The surface that the binder covered on its target, a DUF427 domain-containing protein, ran from a short helical stretch through an exposed loop to a pair of strands and the turn between them. It offered leucine, proline and phenylalanine side chains for nonpolar packing, with polar side chains and open backbone groups among them. All structures and outcomes described here came from computation, not from measurement.

The target sequence: MKAIWKGTVVAESDDTVIVEGNHYFPAEAVKPQYLLPSNTRTMCSWKGEARYHTLFVDGDANPDAAWYYPAPKEAAANIQGRIAFWKGVQVVE

The starting binder, an antibody Fv: VH: QVQLVQSGAEVKKPGASVKVSCKGSGYDDKDLANHWVRQAPGQRLEWIGEISLDDSETKYNQKFKGRVTLTVDISASTAYMELSSLRSEDTAVYYCARGYSNVAVVVFFIWGQGTLVTVSS VL: DVVMTQSPLSLPVTPGEPASISCRSSQSLISGDGYTLLNWYLQKPGQSPQLLIYGGEFRFSGVPDRFSGSGSGTDFTLKISRVEAEDVGVYYCMQSLQTPPTFGQGTKVEIK

Co-folded model of the target and the binder:
Amino acid sequence: MKAIWKGTVVAESDDTVIVEGNHYFPAEAVKPQYLLPSNTRTMCSWKGEARYHTLFVDGDANPDAAWYYPAPKEAAANIQGRIAFWKGVQVVE
Amino acid sequence: QVQLVQSGAEVKKPGASVKVSCKGSGYDDKDLANHWVRQAPGQRLEWIGEISLDDSETKYNQKFKGRVTLTVDISASTAYMELSSLRSEDTAVYYCARGYSNVAVVVFFIWGQGTLVTVSS
Amino acid sequence: DVVMTQSPLSLPVTPGEPASISCRSSQSLISGDGYTLLNWYLQKPGQSPQLLIYGGEFRFSGVPDRFSGSGSGTDFTLKISRVEAEDVGVYYCMQSLQTPPTFGQGTKVEIK
């Protein structure tokens, strides 16, 4: 699987976990040069607190385009620390 | 592409105020923030403050609190920094810079050309 | 405020030779999310500063690969593998972990 934004592959892995139709990449599969921090937090009732990254590619930012659960609730333990993408990031084989 | 163009050099007397403008694109972009940084002769770069383009929320360096006001006029595509109660040590080149509003880190990826403000009796 | 200390403050170089600039912070620059919040800027003569490196090690768009950043926690290095005439200017490190963001003193790189 590849995560692509603005024509750039920001993550690539054969080892994604699918939850609710979202591919969760291993954290090490995401290229760190494309990540900036975010202060955004949201709460999912069954996954726990989501934290976010901003994608940063060639001087362009996509705020909160990546999310992860650093300490998920037990039902979502299989995605702990894994990173999923939205907001125009294409996830393809 | 964001490009920042600042107003021209200013000469002021102690106790006066100065208002520096920073014109560009992207002031209607809720993901961006406008920052101000100055450099006095022979001194370090010094951050003055930021204004978030999301909600116009400001953060100021405590050194300038009470003397600096940051504003944005979206219709004029212009940010402003006003510094009051000027002193001779406020003589510096003042830069505007662009960063992102929802990022804990400040990354100044575009800078204006700078505006020299001279404060002399 | 976080104190940033650069060395050397003046660095005369011969074109084609490597250059190395040190930056030290008074506290760790690693965020709770594991980010390194250190940037490098270059101010060429008569110009405004420009971003070279963010996150301690990542080159900004358009920055030549002869520039590299490294380091951890409190000790950081900017290297230029082969200095070119266009690389002259003042190099600044900046931390953005704590408000206010703070800069080092600058390192003036010039051709000897």

Residues are numbered sequentially along each chain, not by an antibody scheme, and binder residues are labelled heavy or light. At the start, CDR-H3 and CDR-L1 met the loop around target L36 and P37. Heavy Y100, light Y54 and light F60 gathered around target F56, while light F58 rested on target P32 and Q33. Each candidate was built from the best design so far, called the baseline, and compared with it.

## Candidate 1

The binder with heavy D29F, heavy A104I and light L37Y was predicted to outbind the baseline. In CDR-H3, the isoleucine kept the alanine's contact with target P37 and also reached target N39. In CDR-L1, the tyrosine settled against target P37, which the leucine had only grazed. Heavy position 29, in CDR-H1, had no lasting contact before or after.

Fuller packing around the proline may have outweighed the loss of hydrogen bonds from heavy N102 to target T40 and D64, and of the salt bridge from light D33 to target R51. No edit could be credited alone, and all three were carried forward.

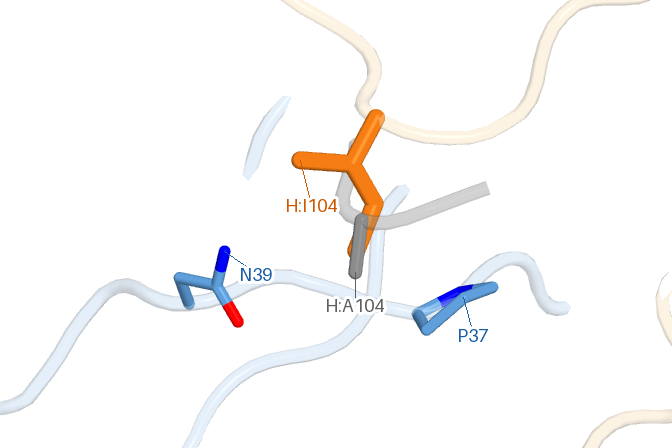
Heavy A104I beside target P37 and N39, with the old side chain gray, the new one orange and target residues blue. These views use one predicted model apiece and draw its polar contacts as dashes; the text follows the consensus of the predictions, so the two can differ.

## Candidate 2

Light Y54S against the baseline: far weaker in predicted binding. This framework tyrosine had hydrogen-bonded to the backbone of target Q33 while its ring lay against target F56. With serine, the binder could not be placed reliably. Serine keeps a hydroxyl, but presumably lacked the reach and the nonpolar surface for these two tasks.

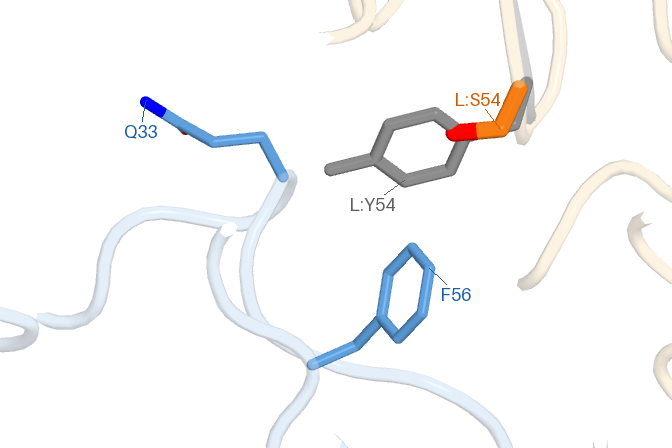
Light Y54S laid onto the earlier design's pose, with target Q33 and F56.

## Candidate 3

The computed affinity conferred by heavy N102L roughly equalled that of the baseline. The CDR-H3 asparagine had only brushed target P63, and the leucine found no steady partner. Elsewhere, heavy F109 gained contact with target G59, and heavy I104 drew away from target P37 and N39. Heavy position 102 seemed to contribute little here, and the edit was not kept.

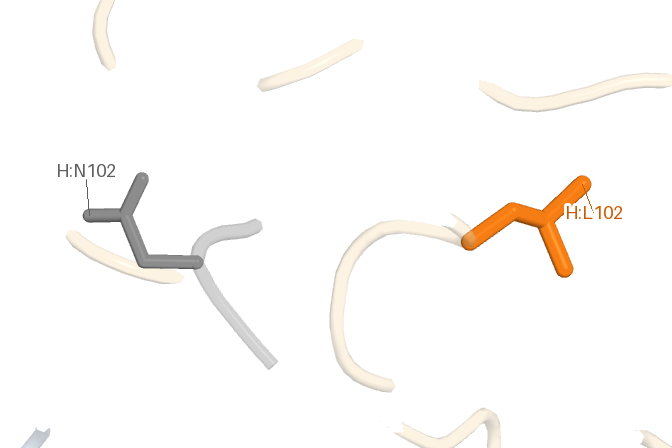
Heavy N102L, with the old binder laid onto the new pose and no target residue near enough to draw.

## Candidate 4

After heavy I104V, light D33L and light Y37H, the binder showed a loss in modelled affinity relative to the baseline. The valine still met target P37 and N39, and the leucine in CDR-L1 touched target P37 as the aspartate had. The histidine, however, lost the tyrosine's hold on that proline. Aromatic rings stack well on proline, so this was a plausible cause, although the edits were not separated.

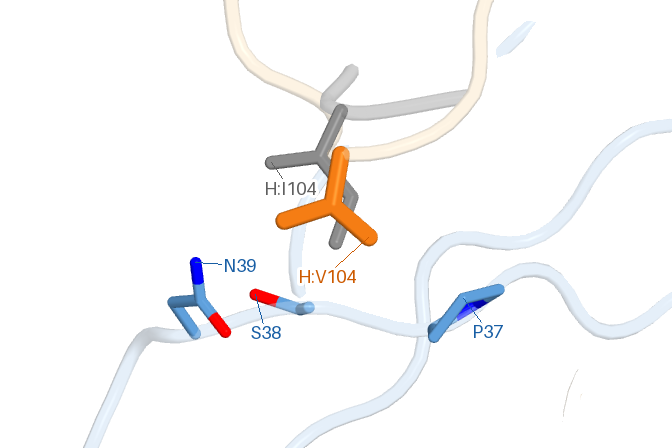
Heavy I104V with target P37, S38 and N39.

## Candidate 5

The complex with the binder bearing light Y35W was predicted to be about as tight as the baseline complex. Either CDR-L1 ring covered target L36 and P37. Heavy V105 picked up target L36 and heavy F109 picked up target G59, while light Y37 lost target P37. These shifts may have cancelled out, and the tyrosine stayed.

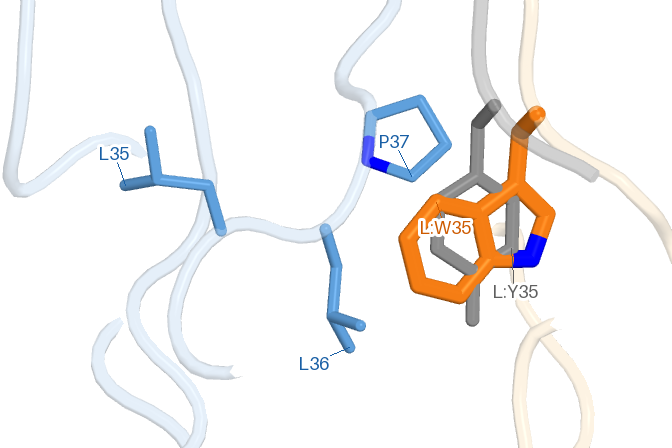
Light Y35W with target L35, L36 and P37.

## Candidate 6

The variant with heavy I104L, light Y35R and light S61G was expected to bind far less tightly than the baseline. The original residues had touched target P37 and N39, target L36 and P37, and target D58, respectively. No dependable arrangement of the new complex emerged. Trading an aromatic ring for a charge over a nonpolar patch could have been costly, as could loosening CDR-L2 with glycine, but the blame could not be apportioned.

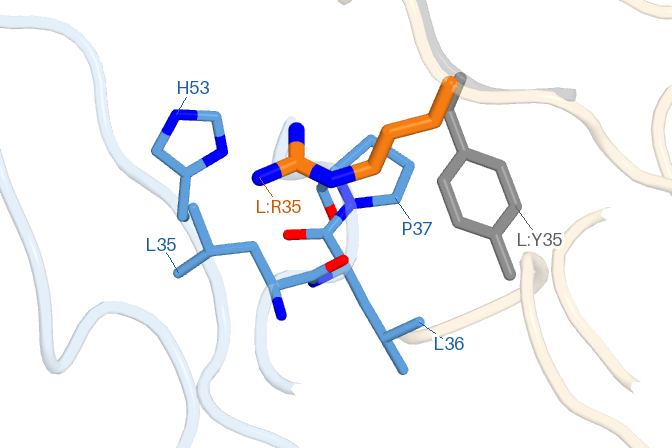
Light Y35R laid onto the earlier design's pose, with target L35, L36, P37 and H53.

## Candidate 7

The binder with heavy I104E about matched the baseline in predicted affinity. Glutamate gave up the isoleucine's contact with target P37, but stayed against target N39 and formed a hydrogen bond to it. The polar gain may have paid for the lost packing. The isoleucine was retained.

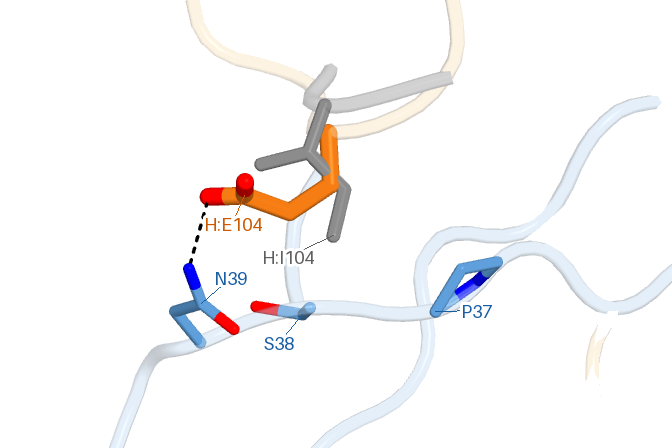
Heavy I104E with target P37, S38 and N39.

## Candidate 8

Heavy V105E against the baseline: much weaker, as computed. Like the CDR-H3 valine before it, the glutamate lay against target P37, but the binder shifted on the target. A proline ring offers a carboxylate nothing in return for the water it sheds, which may explain why the contact survived while the design suffered.

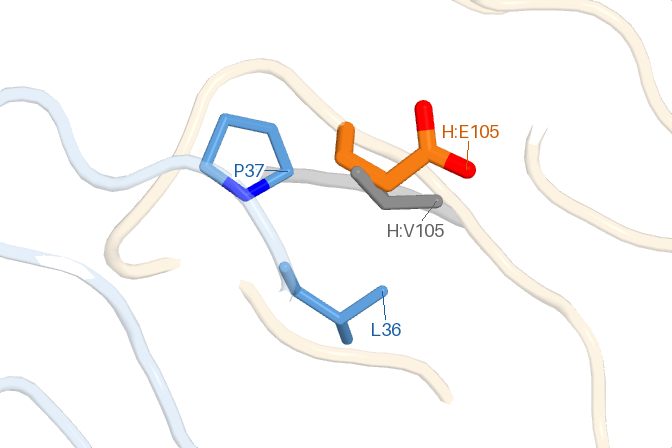
Heavy V105E with target L36 and P37.

## Candidate 9

The predicted affinity conferred by heavy F109V far exceeded that of the baseline. The CDR-H3 phenylalanine had merely skimmed target G59, whereas the valine fitted against both target F56 and G59. Along the same loop, heavy V103 gained target P63 and heavy V105 gained target L36. The smaller, branched side chain apparently let the loop seat more closely. The edit joined the baseline.

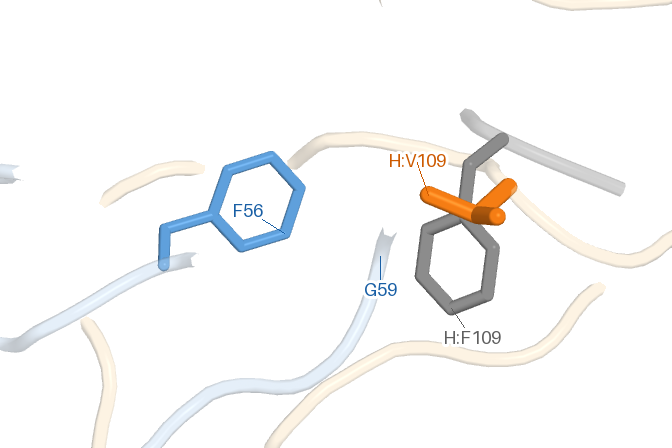
Heavy F109V with target F56 and G59.

## Candidate 10

After light Y35W, now alongside heavy V109, the binder showed a large loss in predicted affinity relative to the baseline. Tryptophan again covered target L36 and P37 as tyrosine did, but heavy V103 lost target T54 and P63. Since the same edit had been neutral earlier, the reseated interface may have had less room for a larger ring.

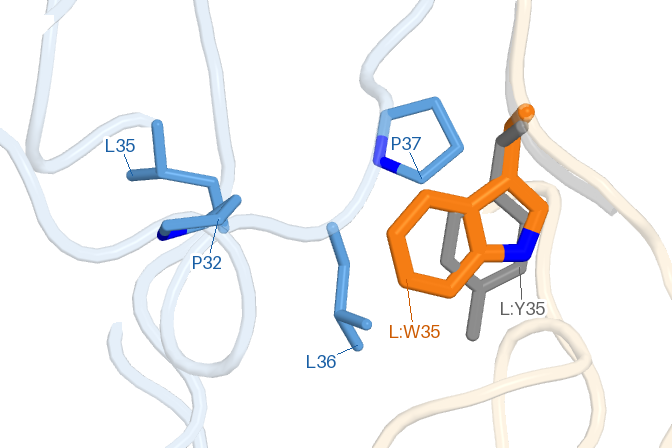
Light Y35W with target P32, L35, L36 and P37.

## Candidate 11

The complex with the binder bearing heavy V107L was modelled as tighter than the baseline complex. The CDR-H3 valine had scarcely reached target F56. Leucine, longer by one carbon, packed against it, and heavy Y100 and light F60 regained that ring too. Heavy Y100 lost target D60, heavy V105 lost target L36 and light F60 lost target D58, but enclosing the phenylalanine seemed to be worth more. The edit was carried forward.

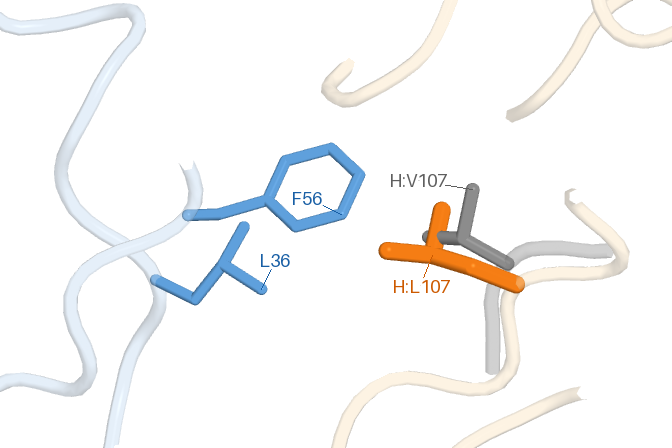
Heavy V107L with target L36 and F56.

## Candidate 12

Taken alone, the light I30V variant was expected to bind about as tightly as the baseline. Neither side chain at this CDR-L1 position made lasting contact with the target, so removing a methyl group probably left the interface undisturbed. The edit was set aside.

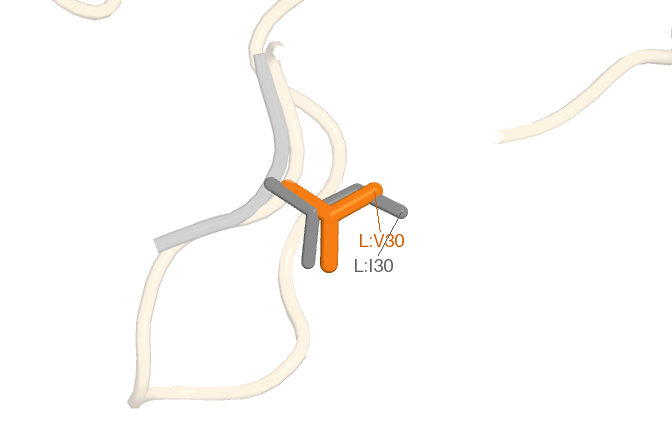
Light I30V, with no target residue close enough to draw.

## Candidate 13

The binder with light Y54V, light F60W and light S61N was predicted to underperform the baseline by a wide margin. Light Y54 had bonded to the backbone of target Q33 and lain against target L36 and F56. In CDR-L2, light F60 had covered target F56 and G59, and light S61 had hydrogen-bonded to target D58. The variant's placement was too uncertain to read new contacts. Removal of the tyrosine was a natural suspect after candidate 2, but the other edits could have contributed.

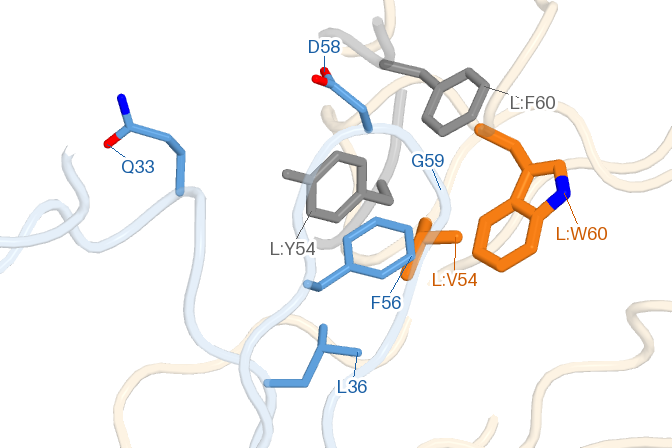
Light Y54V and light F60W with target Q33, L36, F56, D58 and G59.

## Candidate 14

Light Y54N against the baseline: far weaker in computed binding. No trustworthy bound arrangement was found. Asparagine can form hydrogen bonds, but it was probably too short to reach the backbone of target Q33, and too small and polar to replace the ring against target L36 and F56.

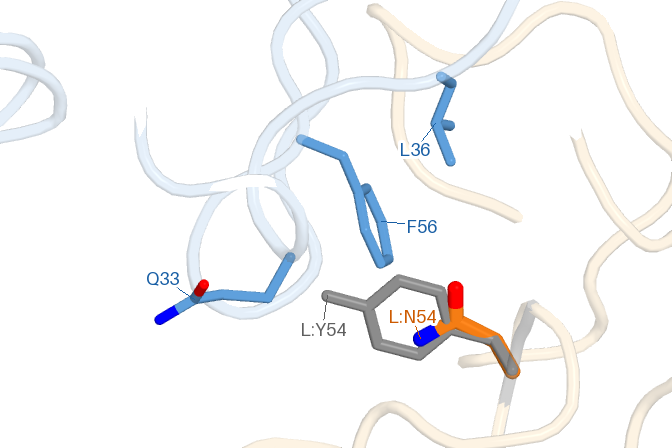
Light Y54N laid onto the earlier design's pose, with target Q33, L36 and F56.

## Candidate 15

The modelled affinity conferred by light F58Y was about equal to that of the baseline. Both CDR-L2 rings rested on target P32 and Q33, and the added hydroxyl appeared neither to help nor to obstruct. The phenylalanine remained.

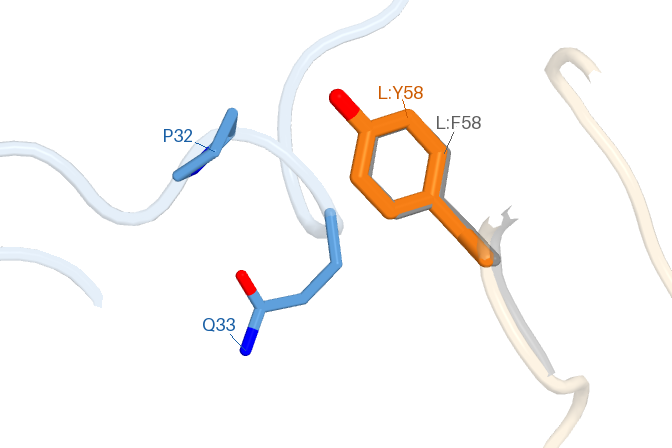
Light F58Y with target P32 and Q33.

## Candidate 16

After heavy I104E, this time alongside heavy L107 and V109, the binder showed a predicted loss in affinity relative to the baseline. The isoleucine had by now spanned target P37, S38 and N39. Glutamate kept the last two and bonded to the backbone of target N39, but let go of the proline. A similar trade had been neutral in candidate 7, and the contacts did not clearly explain the difference.

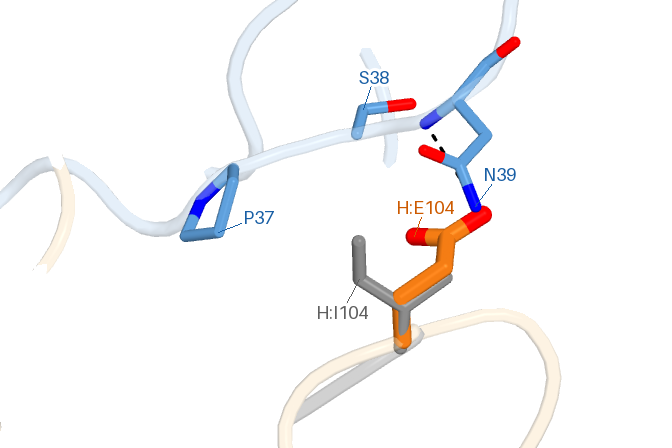
Heavy I104E beside target P37, S38 and N39.

## Candidate 17

The complex with the binder bearing heavy Y100H, heavy V103T and heavy I104L, all in CDR-H3, was predicted to be looser than the baseline complex. The histidine stayed against target A61 but lost target F56, and the backbone hydrogen bond moved from target G59 to A61. The threonine kept target T54 but lost target P63, while the leucine preserved the isoleucine's contacts.

Contacts gained by heavy V105, light Y54 and light F60, with target L36, Q33 and D58 respectively, did not make up the difference. The lost nonpolar packing was a likely cause, though no edit was isolated.

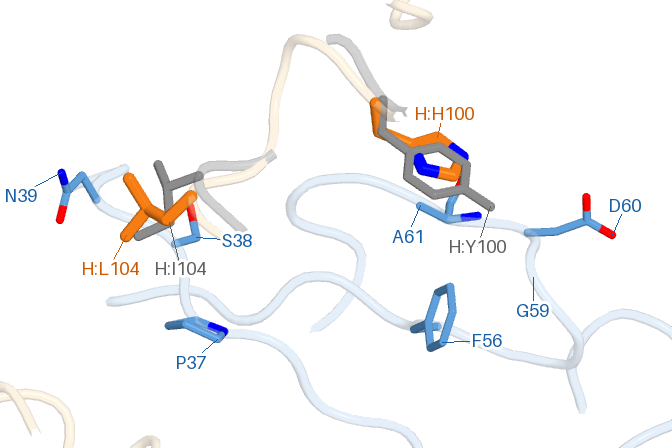
Heavy Y100H and heavy I104L with target P37, S38, N39, F56, G59, D60 and A61.

## The resulting design

The best design was candidate 11, which carried heavy D29F, A104I, V107L and F109V together with light L37Y. Its predicted binding was far better than that of the starting design, and its interface was modelled with confidence.

Its sequence: VH: QVQLVQSGAEVKKPGASVKVSCKGSGYDFKDLANHWVRQAPGQRLEWIGEISLDDSETKYNQKFKGRVTLTVDISASTAYMELSSLRSEDTAVYYCARGYSNVIVVLFVIWGQGTLVTVSS VL: DVVMTQSPLSLPVTPGEPASISCRSSQSLISGDGYTYLNWYLQKPGQSPQLLIYGGEFRFSGVPDRFSGSGSGTDFTLKISRVEAEDVGVYYCMQSLQTPPTFGQGTKVEIK

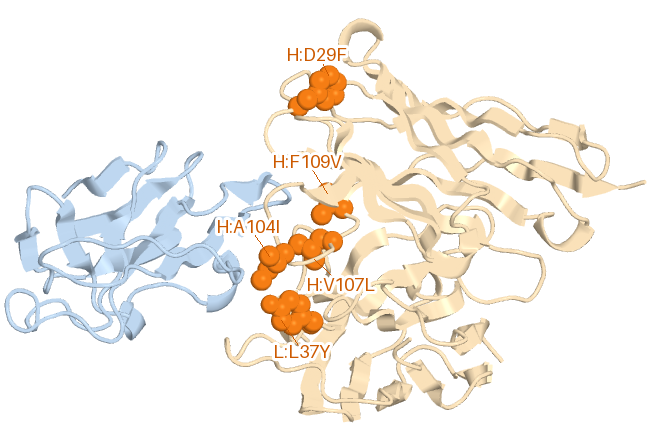
The whole final complex, with the target pale blue, the binder pale orange and side chains that differ from the start as orange spheres.

## What the target asked of a binder

The predictions favored close nonpolar packing around two target residues. The first, F56, was enclosed by aromatic heavy Y100, light Y54 and light F60, and by aliphatic heavy L107 and V109. Fit appeared to matter more than bulk, since heavy position 107 gained by growing and heavy position 109 by shrinking. Light position 54 called for tyrosine, which paired its packing with a bond to the backbone of target Q33, and every candidate that replaced it fared far worse.

The second, target P37, was covered by aliphatic heavy I104 and V105 and by the rings of light Y35 and Y37. Around these two centres, heavy V103 met target T54 and P63, heavy Y100 bonded to the backbone of target G59, and light S61 bonded to target D58. Either phenylalanine or tyrosine served at light position 58.

The predictions argued against short side chains at light position 54 and against glutamate at heavy position 105. In the later baselines they also disfavored glutamate at heavy position 104 and tryptophan at light position 35. Both had been tolerated earlier, so an edit that was neutral in one design could not be assumed harmless in the next.